The target is a DUF1893 domain-containing protein from a Candidatus Bathyarchaeota archaeon.

Target sequence: MKDLKLAEQRLKEKNFNLLIVKDGETIFATKSQGIRGLLQAIEKIGKQLRGSSVADRIVGRAAALLCAYFKASSVFAVTLSEEGEKMLKENEISYRFENRVPNILNYKRTDICPFEKHVMKLTKPEEAYEKLKSFIDSQN

Starting nanobody, numbered sequentially along the chain: QVQLVESGGGLVQVGGSLRLSCVVSGSDFASYLVGWYRQAPGKRREMVADIFFDGNTLYAGSVKGRFTISRDNAKKTSYLQMNNVKPEDTGVYYCRLVDRGSYWGQGTQVTVSS

In silico complex, binder last:
């Protein structure tokens, strides 16, 4: 609870898109858009993410499954999608949010976010990680 | 094995400036968060500044506008530029690297005198 509040406060103070706290200390933060930040955190700091508190501006199904992949303890979302909430609940991750939306849309708001499409039928966090990593890698 | 060595501490007069350095070995460095913390006698260690892999920074409110954290990835070094120092800045300053583990240096003493 205290770590999640700290993560939320620091996220907003500097307009980060993602900020992660563990044991009272920030361990990762970025202004990278979308799911890329969570993938960067997994690649860079690995198992340190276990039990962490994650503040993220936008949490959909993809972000929720990645948080489940590294076994986050709790999540704060500025914007949480219905599918994101479902995945957080199913993976027993405590969460708070400011706004709830049906879907996470692409930048132009013309369609569902490509990351969401890639995981829309996945429930296993490990499969989501591999699929999302492969998708990012294919885009160079 | 990851090693962090702080330097640059010493005696500085109120209102003065001091630059601390943290040289890192045994790590890629460029990919990871580097932070500066400090501890005054009888107080718990507190965050001063963080610099992330992408160059973004975070500062404690008490040092905002006075201290600047930076990094030189080629030299695997982080700097803390301390300007307009105050008596409450006195303490041991520690460098932290967050890669797959959290690593700390042994600290460098900063003493602010009038």
């Amino acid at each position: 609870m205290k770590d999640l509040k700290l993560a939320e406060q620091r996220l907003k103070e500097k307009n980060f898109n993602l900020l992660i706290v563990k044991d009272g200390e920030t361990i990762f933060a970025t202004k990278s858009q979308g799911i890329r930040g969570l993938l960067q955190a997994i690649e860079k700091i690995g198992k340190q993410l276990r039990g962490s508190s994650v503040a993220d501006r936008i949490v959909g199904r993809a972000a929720a499954l990645l948080c489940a992949y590294f076994k986050a303890s709790s999540v704060f979302a500025v914007t949480l999608s219905e599918e994101g909430e479902k995945m957080l609940k199913e993976n027993e991750i405590s969460y708070r949010f400011e706004n709830r939306v049906p879907n996470i849309l692409n930048y132009k708001r013309t369609d569902i976010c490509p990351f969401e499409k890639h995981v829309m039928k996945l429930t296993k966090p490990e499969e989501a990680y591999e699929k999302l990593k492969s998708f990012i890698d294919s885009q160079n | 094995q990851v090693q962090l060595v702080e330097s640059g501490g010493g005696l500085v007069q109120v209102g003065g400036s001091l630059r601390l350095s943290c040289v890192v070995s045994g790590s890629d460095f460029a990919s990871y968060l580097v932070g500066w913390y400090r501890q005054a006698p009888g107080k718990r260690r507190e965050m001063v500044a963080d610099i992330f892999f992408d160059g973004n920074t975070l500062y404690a409110g008490s040092v905002k506008g006075r201290f600047t954290i930076s990094r030189d990835n080629a030299k695997k070094t982080s700097y803390l530029q301390m300007n307009n120092v105050k008596p409450e800045d006195t303490g041991v300053y520690y460098c932290r690297l967050v890669d797959r583990g959290s690593y700390w240096g042994q600290g460098t003493q900063v003493t602010v005198s009038s």

Nothing here is measured: every structure and every effect on binding is a computer prediction.

## Position 102

Will S to T at position 102 let the binder engage the target more strongly? Yes, the prediction is for stronger binding. This CDR3 residue hydrogen-bonds to Q48, on a target helix, both before and after, and the binder's R100 gains a contact with target I45. Threonine keeps the hydroxyl and adds a methyl, which may steady the loop. This mutant becomes the best design so far.

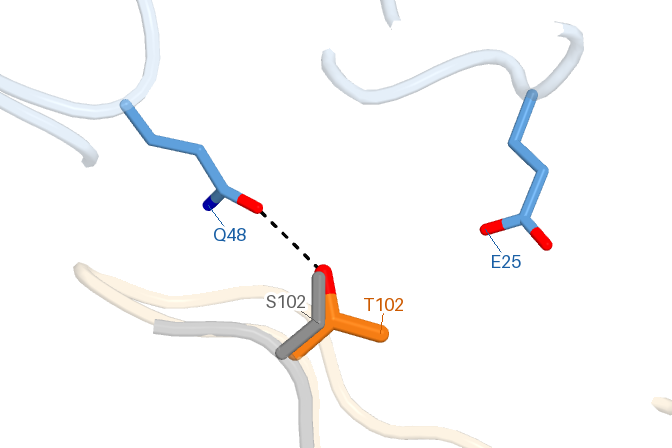
S to T at position 102 near target E25 and Q48, with the old side chain gray, the new one orange and target residues blue. These views use one predicted model apiece and draw its polar contacts as dashes; some don't hold up in repeat predictions, and the text doesn't count them.

## Positions 100 and 102

What do R to G at position 100 and T to P at position 102 do to affinity? They lower it sharply in the model, which finds no reliable placement for the binder. R100 had hydrogen-bonded to the backbone of target E43 and rested against I45. Glycine has no side chain to do either, and proline lacks the hydroxyl for Q48, so both mutations could be responsible.

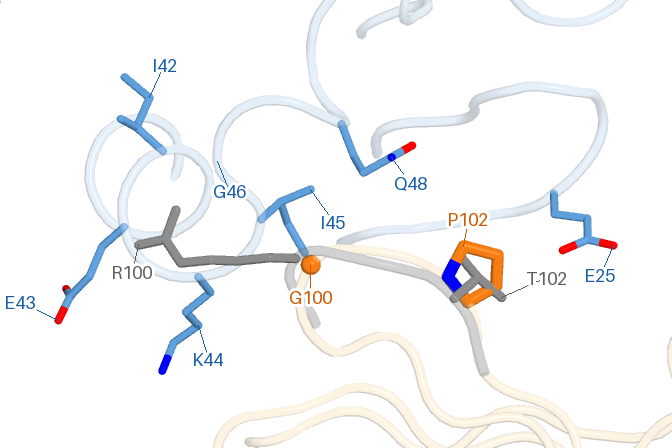
R to G at position 100 and T to P at position 102, with target E25, E43, I45 and Q48.

## Positions 53 and 96

Would F to V at position 53 with R to K at position 96 make a stronger or weaker candidate? Much weaker, the prediction suggests, with no convincing complex. In CDR2, F53 had lain against target F28, T30 and K44. In CDR3, R96 had formed a salt bridge with target E25 and a hydrogen bond to the T26 backbone. Valine offers less surface and lysine fewer hydrogen-bond donors, but their effects are not separated here.

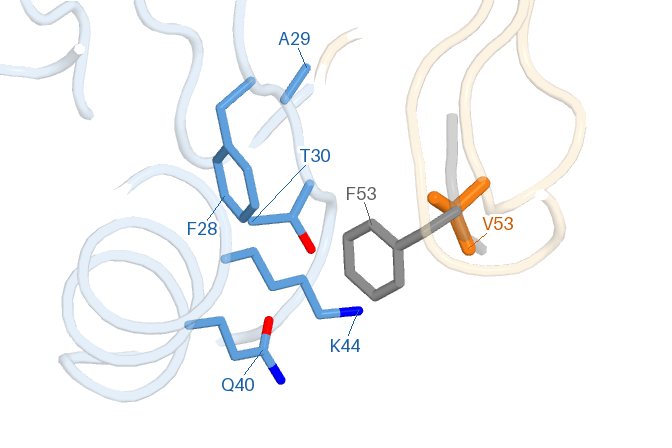
F to V at position 53, with target F28, T30 and K44.

## Positions 33 and 102

Would you keep L to P at position 33 with T to E at position 102? Drop them; predicted binding suffers badly, and the binder's position becomes uncertain. L33 in CDR1 had covered T26 and I27 on a target strand. Proline may distort the binder's backbone there, while glutamate replaces the short Q48 partner with a longer, charged one.

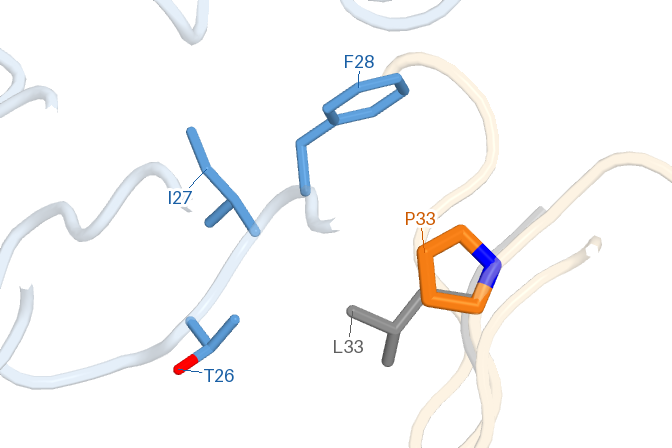
L to P at position 33, with target T26, I27 and F28.

## Positions 33, 52 and 53

Will L to M at position 33, F to T at position 52 and F to S at position 53 strengthen engagement? No, modelled binding is far weaker, with no dependable arrangement. F52 had touched target F16, T26 and A29, while L33 and F53 covered more of the same strand. Removing two neighbouring aromatic rings may strip away too much nonpolar surface, though no single mutation can be blamed.

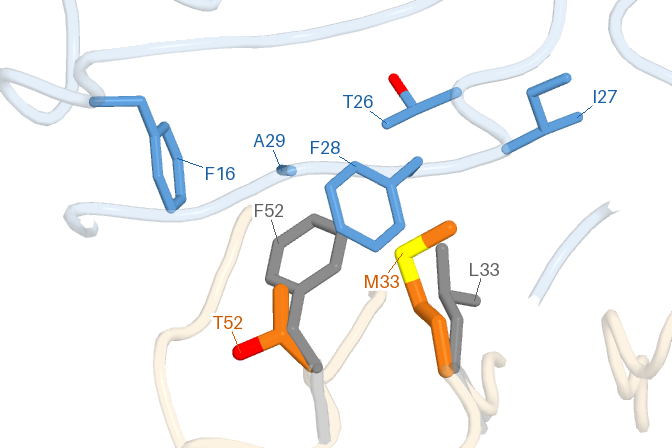
F to T at position 52 and L to M at position 33, with target F16, T26, I27 and A29.

## Positions 32, 98 and 102

How does affinity respond to Y to V at position 32, V to D at position 98 and T to L at position 102? It is predicted to fall steeply, and the model cannot settle on a complex. Y32 had leaned on target K44, and V98 on I27. The mutant shortens the first contact residue, puts a charge beside nonpolar I27 and removes the hydroxyl facing Q48. Any of these could hurt.

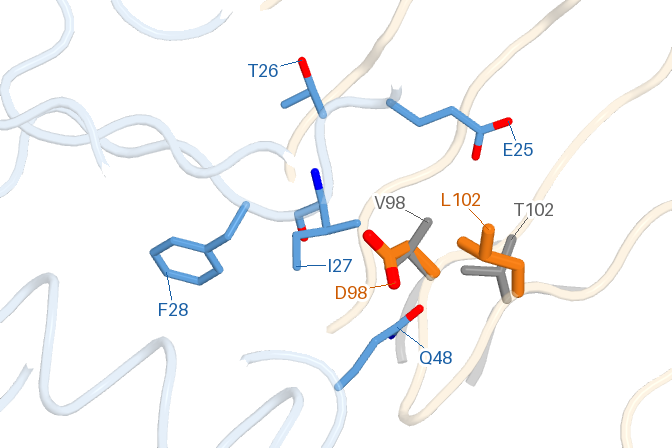
V to D at position 98 and T to L at position 102, overlaid on the earlier pose, with target I27 and Q48.

## Positions 56 and 96

Is a mutant with N to D at position 56 and R to K at position 96 a stronger or weaker candidate? Far weaker, by prediction. The contacts don't explain it. D56 in CDR2 still touches target F16 and K31, trading a hydrogen bond to K31 for a salt bridge, and K96 keeps both links to E25 and T26. This mutant is set aside too.

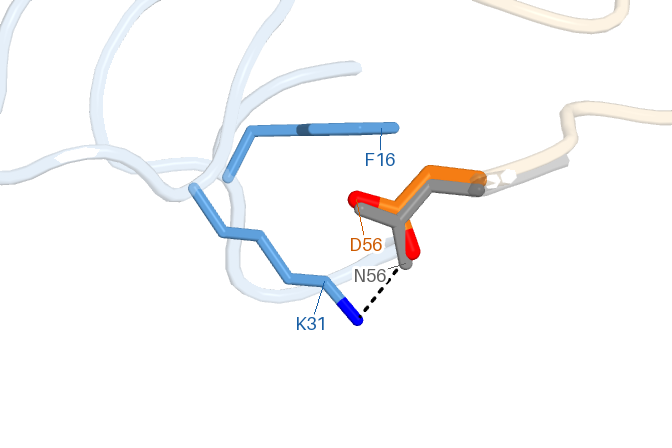
N to D at position 56, with target F16 and K31.

## Position 101

Would you keep G to T at position 101? Either way; predicted binding barely shifts. Both residues only graze target Q48, so the added side chain seems to have little to do. The best design so far keeps its glycine.

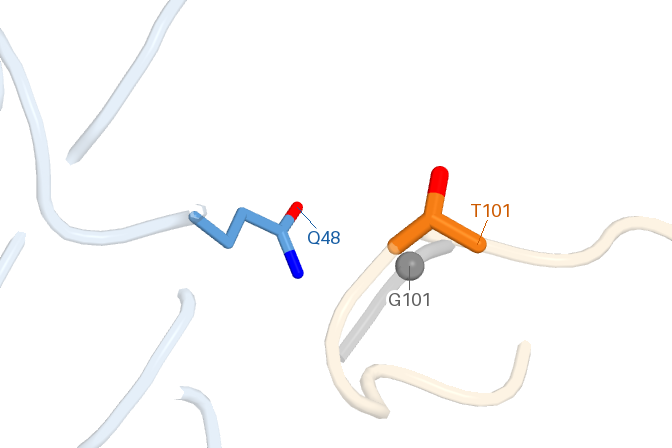
G to T at position 101, with target Q48.

## Positions 33 and 99

Will L to M at position 33 and D to E at position 99 give a tighter hold? Yes, computed binding improves. M33 covers target T26 and I27 as leucine did, and E99 keeps the backbone hydrogen bond to Q48. Elsewhere, the backbone of binder S31 gains a hydrogen bond to target K44, while R100 loses touch with I45. The longer side chains may seat the binder a little differently, but neither earns the credit alone. This is now the best design so far.

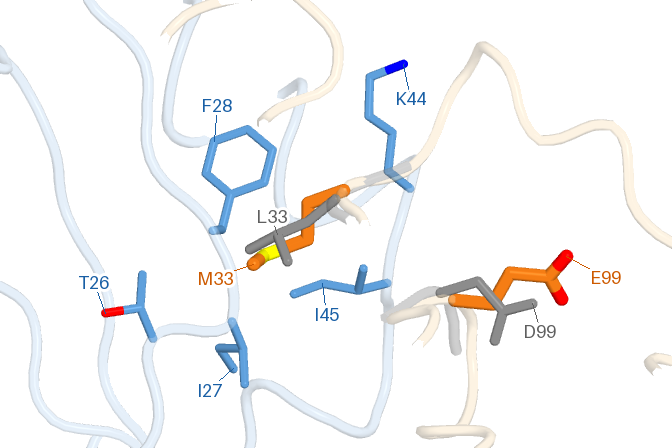
L to M at position 33 and D to E at position 99, with target T26, I27, K44 and I45.

## Positions 31 and 52

What do S to L at position 31 and F to T at position 52 do to affinity? Nothing meaningful; the prediction holds steady. L31 keeps the hydrogen bond to target K44, as suits a bond made by the backbone. T52 retains F16 and A29 but gives up T26, and binder G101 loses a backbone bond to Q48. The ring at 52 looks dispensable, though this mutant is not carried forward.

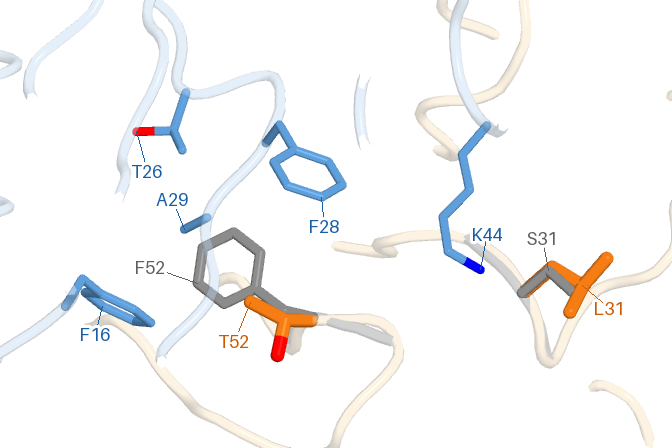
F to T at position 52 and S to L at position 31, with target F16, T26, A29 and K44.

## Positions 52, 56 and 101

Would F to T at position 52, N to D at position 56 and G to I at position 101 make a stronger or weaker candidate? Stronger, the model suggests. T52 again releases target T26, and binder L58 now reaches T26 and L19 while leaving R10, perhaps using the freed space. D56 adds a salt bridge to target K31. I101 only brushes Q48, without glycine's backbone bond, and R100 regains I45.

All three mutations join the best design so far, with the credit shared. Since D56 is acceptable here, K96 becomes the likelier cause of the earlier drop when those two were paired.

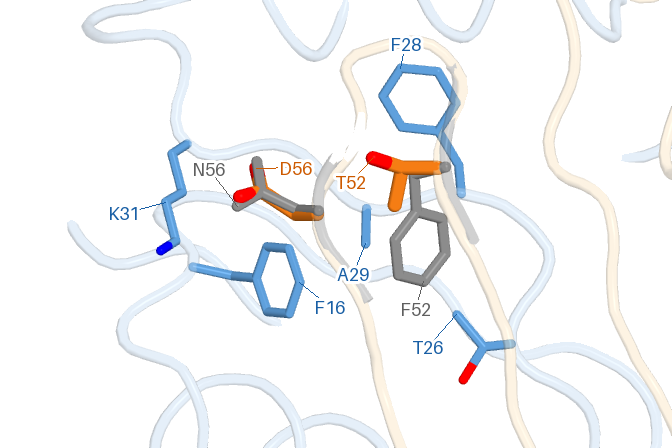
F to T at position 52 and N to D at position 56, with target F16, T26, A29 and K31.

## Positions 57, 96 and 99

Would you keep T to V at position 57, R to G at position 96 and E to S at position 99? Drop them; expected binding is far worse, with no trustworthy binding mode. T57 had only skimmed target K14 and F16, and E99 had bound Q48 through its backbone. That leaves R96 as the main suspect, since glycine cannot bridge to E25.

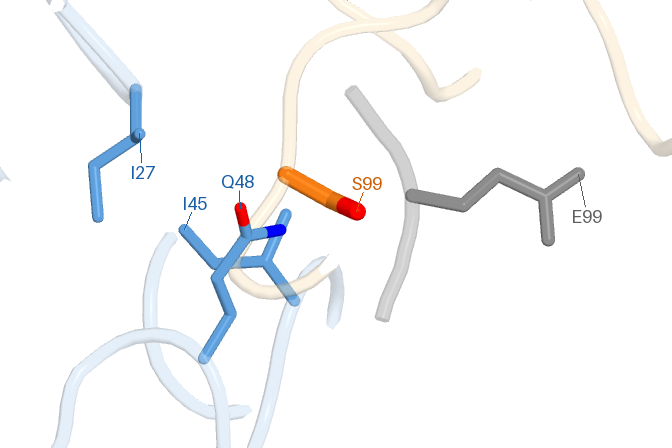
E to S at position 99, overlaid on the earlier pose, with target I27, I45 and Q48.

## Position 53

Will F to V at position 53, on its own, strengthen engagement? No, binding is predicted to weaken. The ring had spanned target F28 and K44, whereas valine makes no lasting contact. The binder also loses the bond from S31 to K44 and the contact from L58 to L19, though the T57 backbone gains a bond to K14. Valine is probably too short to link the target's strand and helix, so F53 stays.

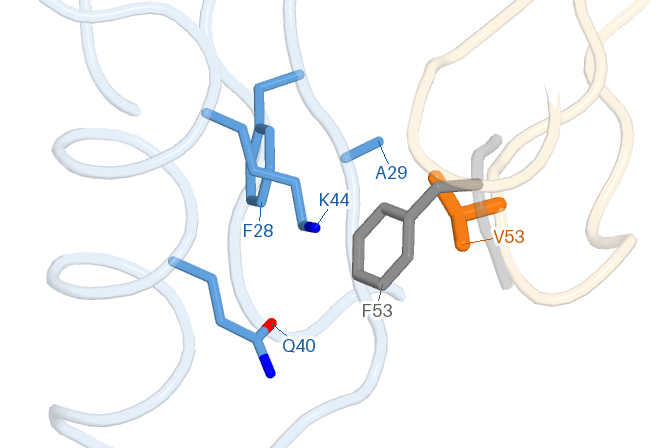
F to V at position 53, with target F28, A29, Q40 and K44.

## Positions 33 and 54

What do M to F at position 33 and D to N at position 54 do to affinity? They lower it greatly in the prediction. F33 keeps target I27 but trades T26 for F28 and A29, and N54 loses aspartate's hydrogen bond to T30. Binder T52 also lets go of A29, and L58 of L19. The rigid ring may crowd its neighbours, or neutral asparagine may hold T30 less well.

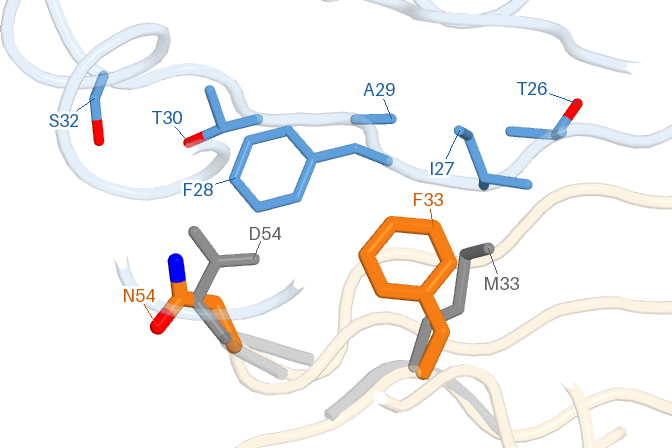
M to F at position 33 and D to N at position 54, with target T26, I27, F28, A29 and T30.

## Positions 52 and 96

Would T to L at position 52 with R to S at position 96 be stronger or weaker? Much weaker, as modelled. L52 touches target F16 and A29 just as threonine did, but S96 loses both E25 and T26. Binder D54 parts from T30, and L58 from L19 and T26, while T57 gains hydrogen bonds to K14. Losing the arginine anchor probably lets the interface slip, although L52 may contribute.

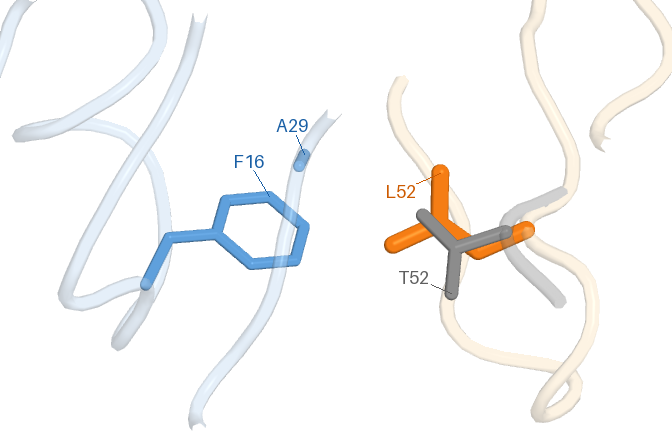
T to L at position 52, with target F16 and A29.

## Positions 32, 54 and 58

Would you keep Y to F at position 32, D to L at position 54 and L to R at position 58? Drop them; computed binding deteriorates sharply, and no clear placement emerges. F32 retains the ring that met target K44, but leucine cannot replace D54's hydrogen bond to T30. L58 had nestled among target K14, F16, L19 and T26, a largely nonpolar patch where arginine may fit poorly and be repelled by K14.

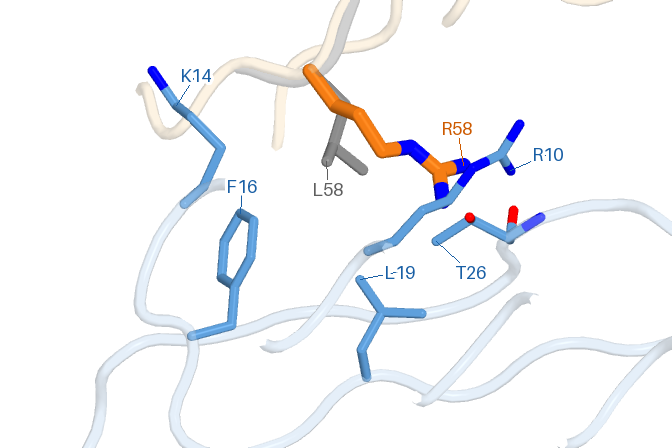
L to R at position 58, overlaid on the earlier pose, with target R10, K14, F16, L19 and T26.

## What this target wants

The best design overall carries M33, T52, D56, E99, I101 and T102. It is predicted to bind far better than the starting nanobody, with a confidently modelled interface.

Its sequence is: QVQLVESGGGLVQVGGSLRLSCVVSGSDFASYMVGWYRQAPGKRREMVADITFDGDTLYAGSVKGRFTISRDNAKKTSYLQMNNVKPEDTGVYYCRLVERITYWGQGTQVTVSS

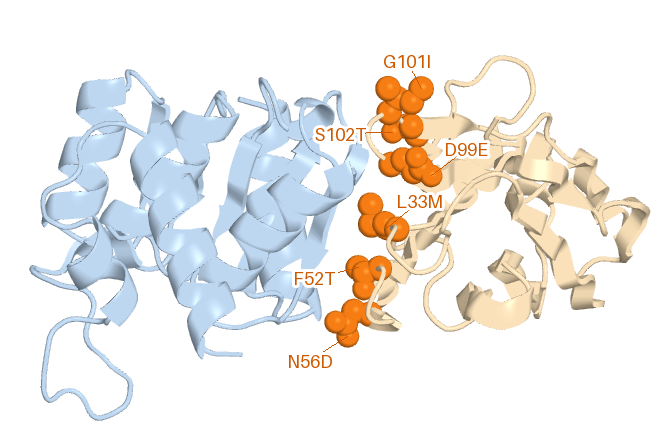
The final complex, with the target pale blue, the binder pale orange and side chains that differ from the start as orange spheres.

The predictions favor a binder that covers the target strand from E25 to T30 with mostly nonpolar side chains: leucine or methionine at 33, valine at 98, leucine at 58 and a large ring at 53, with framework Y37 and W104 against E25. Position 52 can be as small as threonine.

Polar partners surround that core. The model favors arginine at 96 for E25 and T26, aspartate at 54 for T30 and, more tentatively, aspartate at 56 for K31. Along the target helix, it favors an aromatic residue at 32 against K44, arginine at 100 for E43 and I45, and threonine at 102 for Q48. Positions 31, 99 and 101 seem more forgiving, probably because their hydrogen bonds use the backbone.

Avoid shrinking F53, and be wary of replacing R96, even with lysine: every such mutant has weaker predicted binding. Prolines at 33 or 102, a ring at 33 and charges at 58 or 98 also look risky, though each appears only alongside other mutations.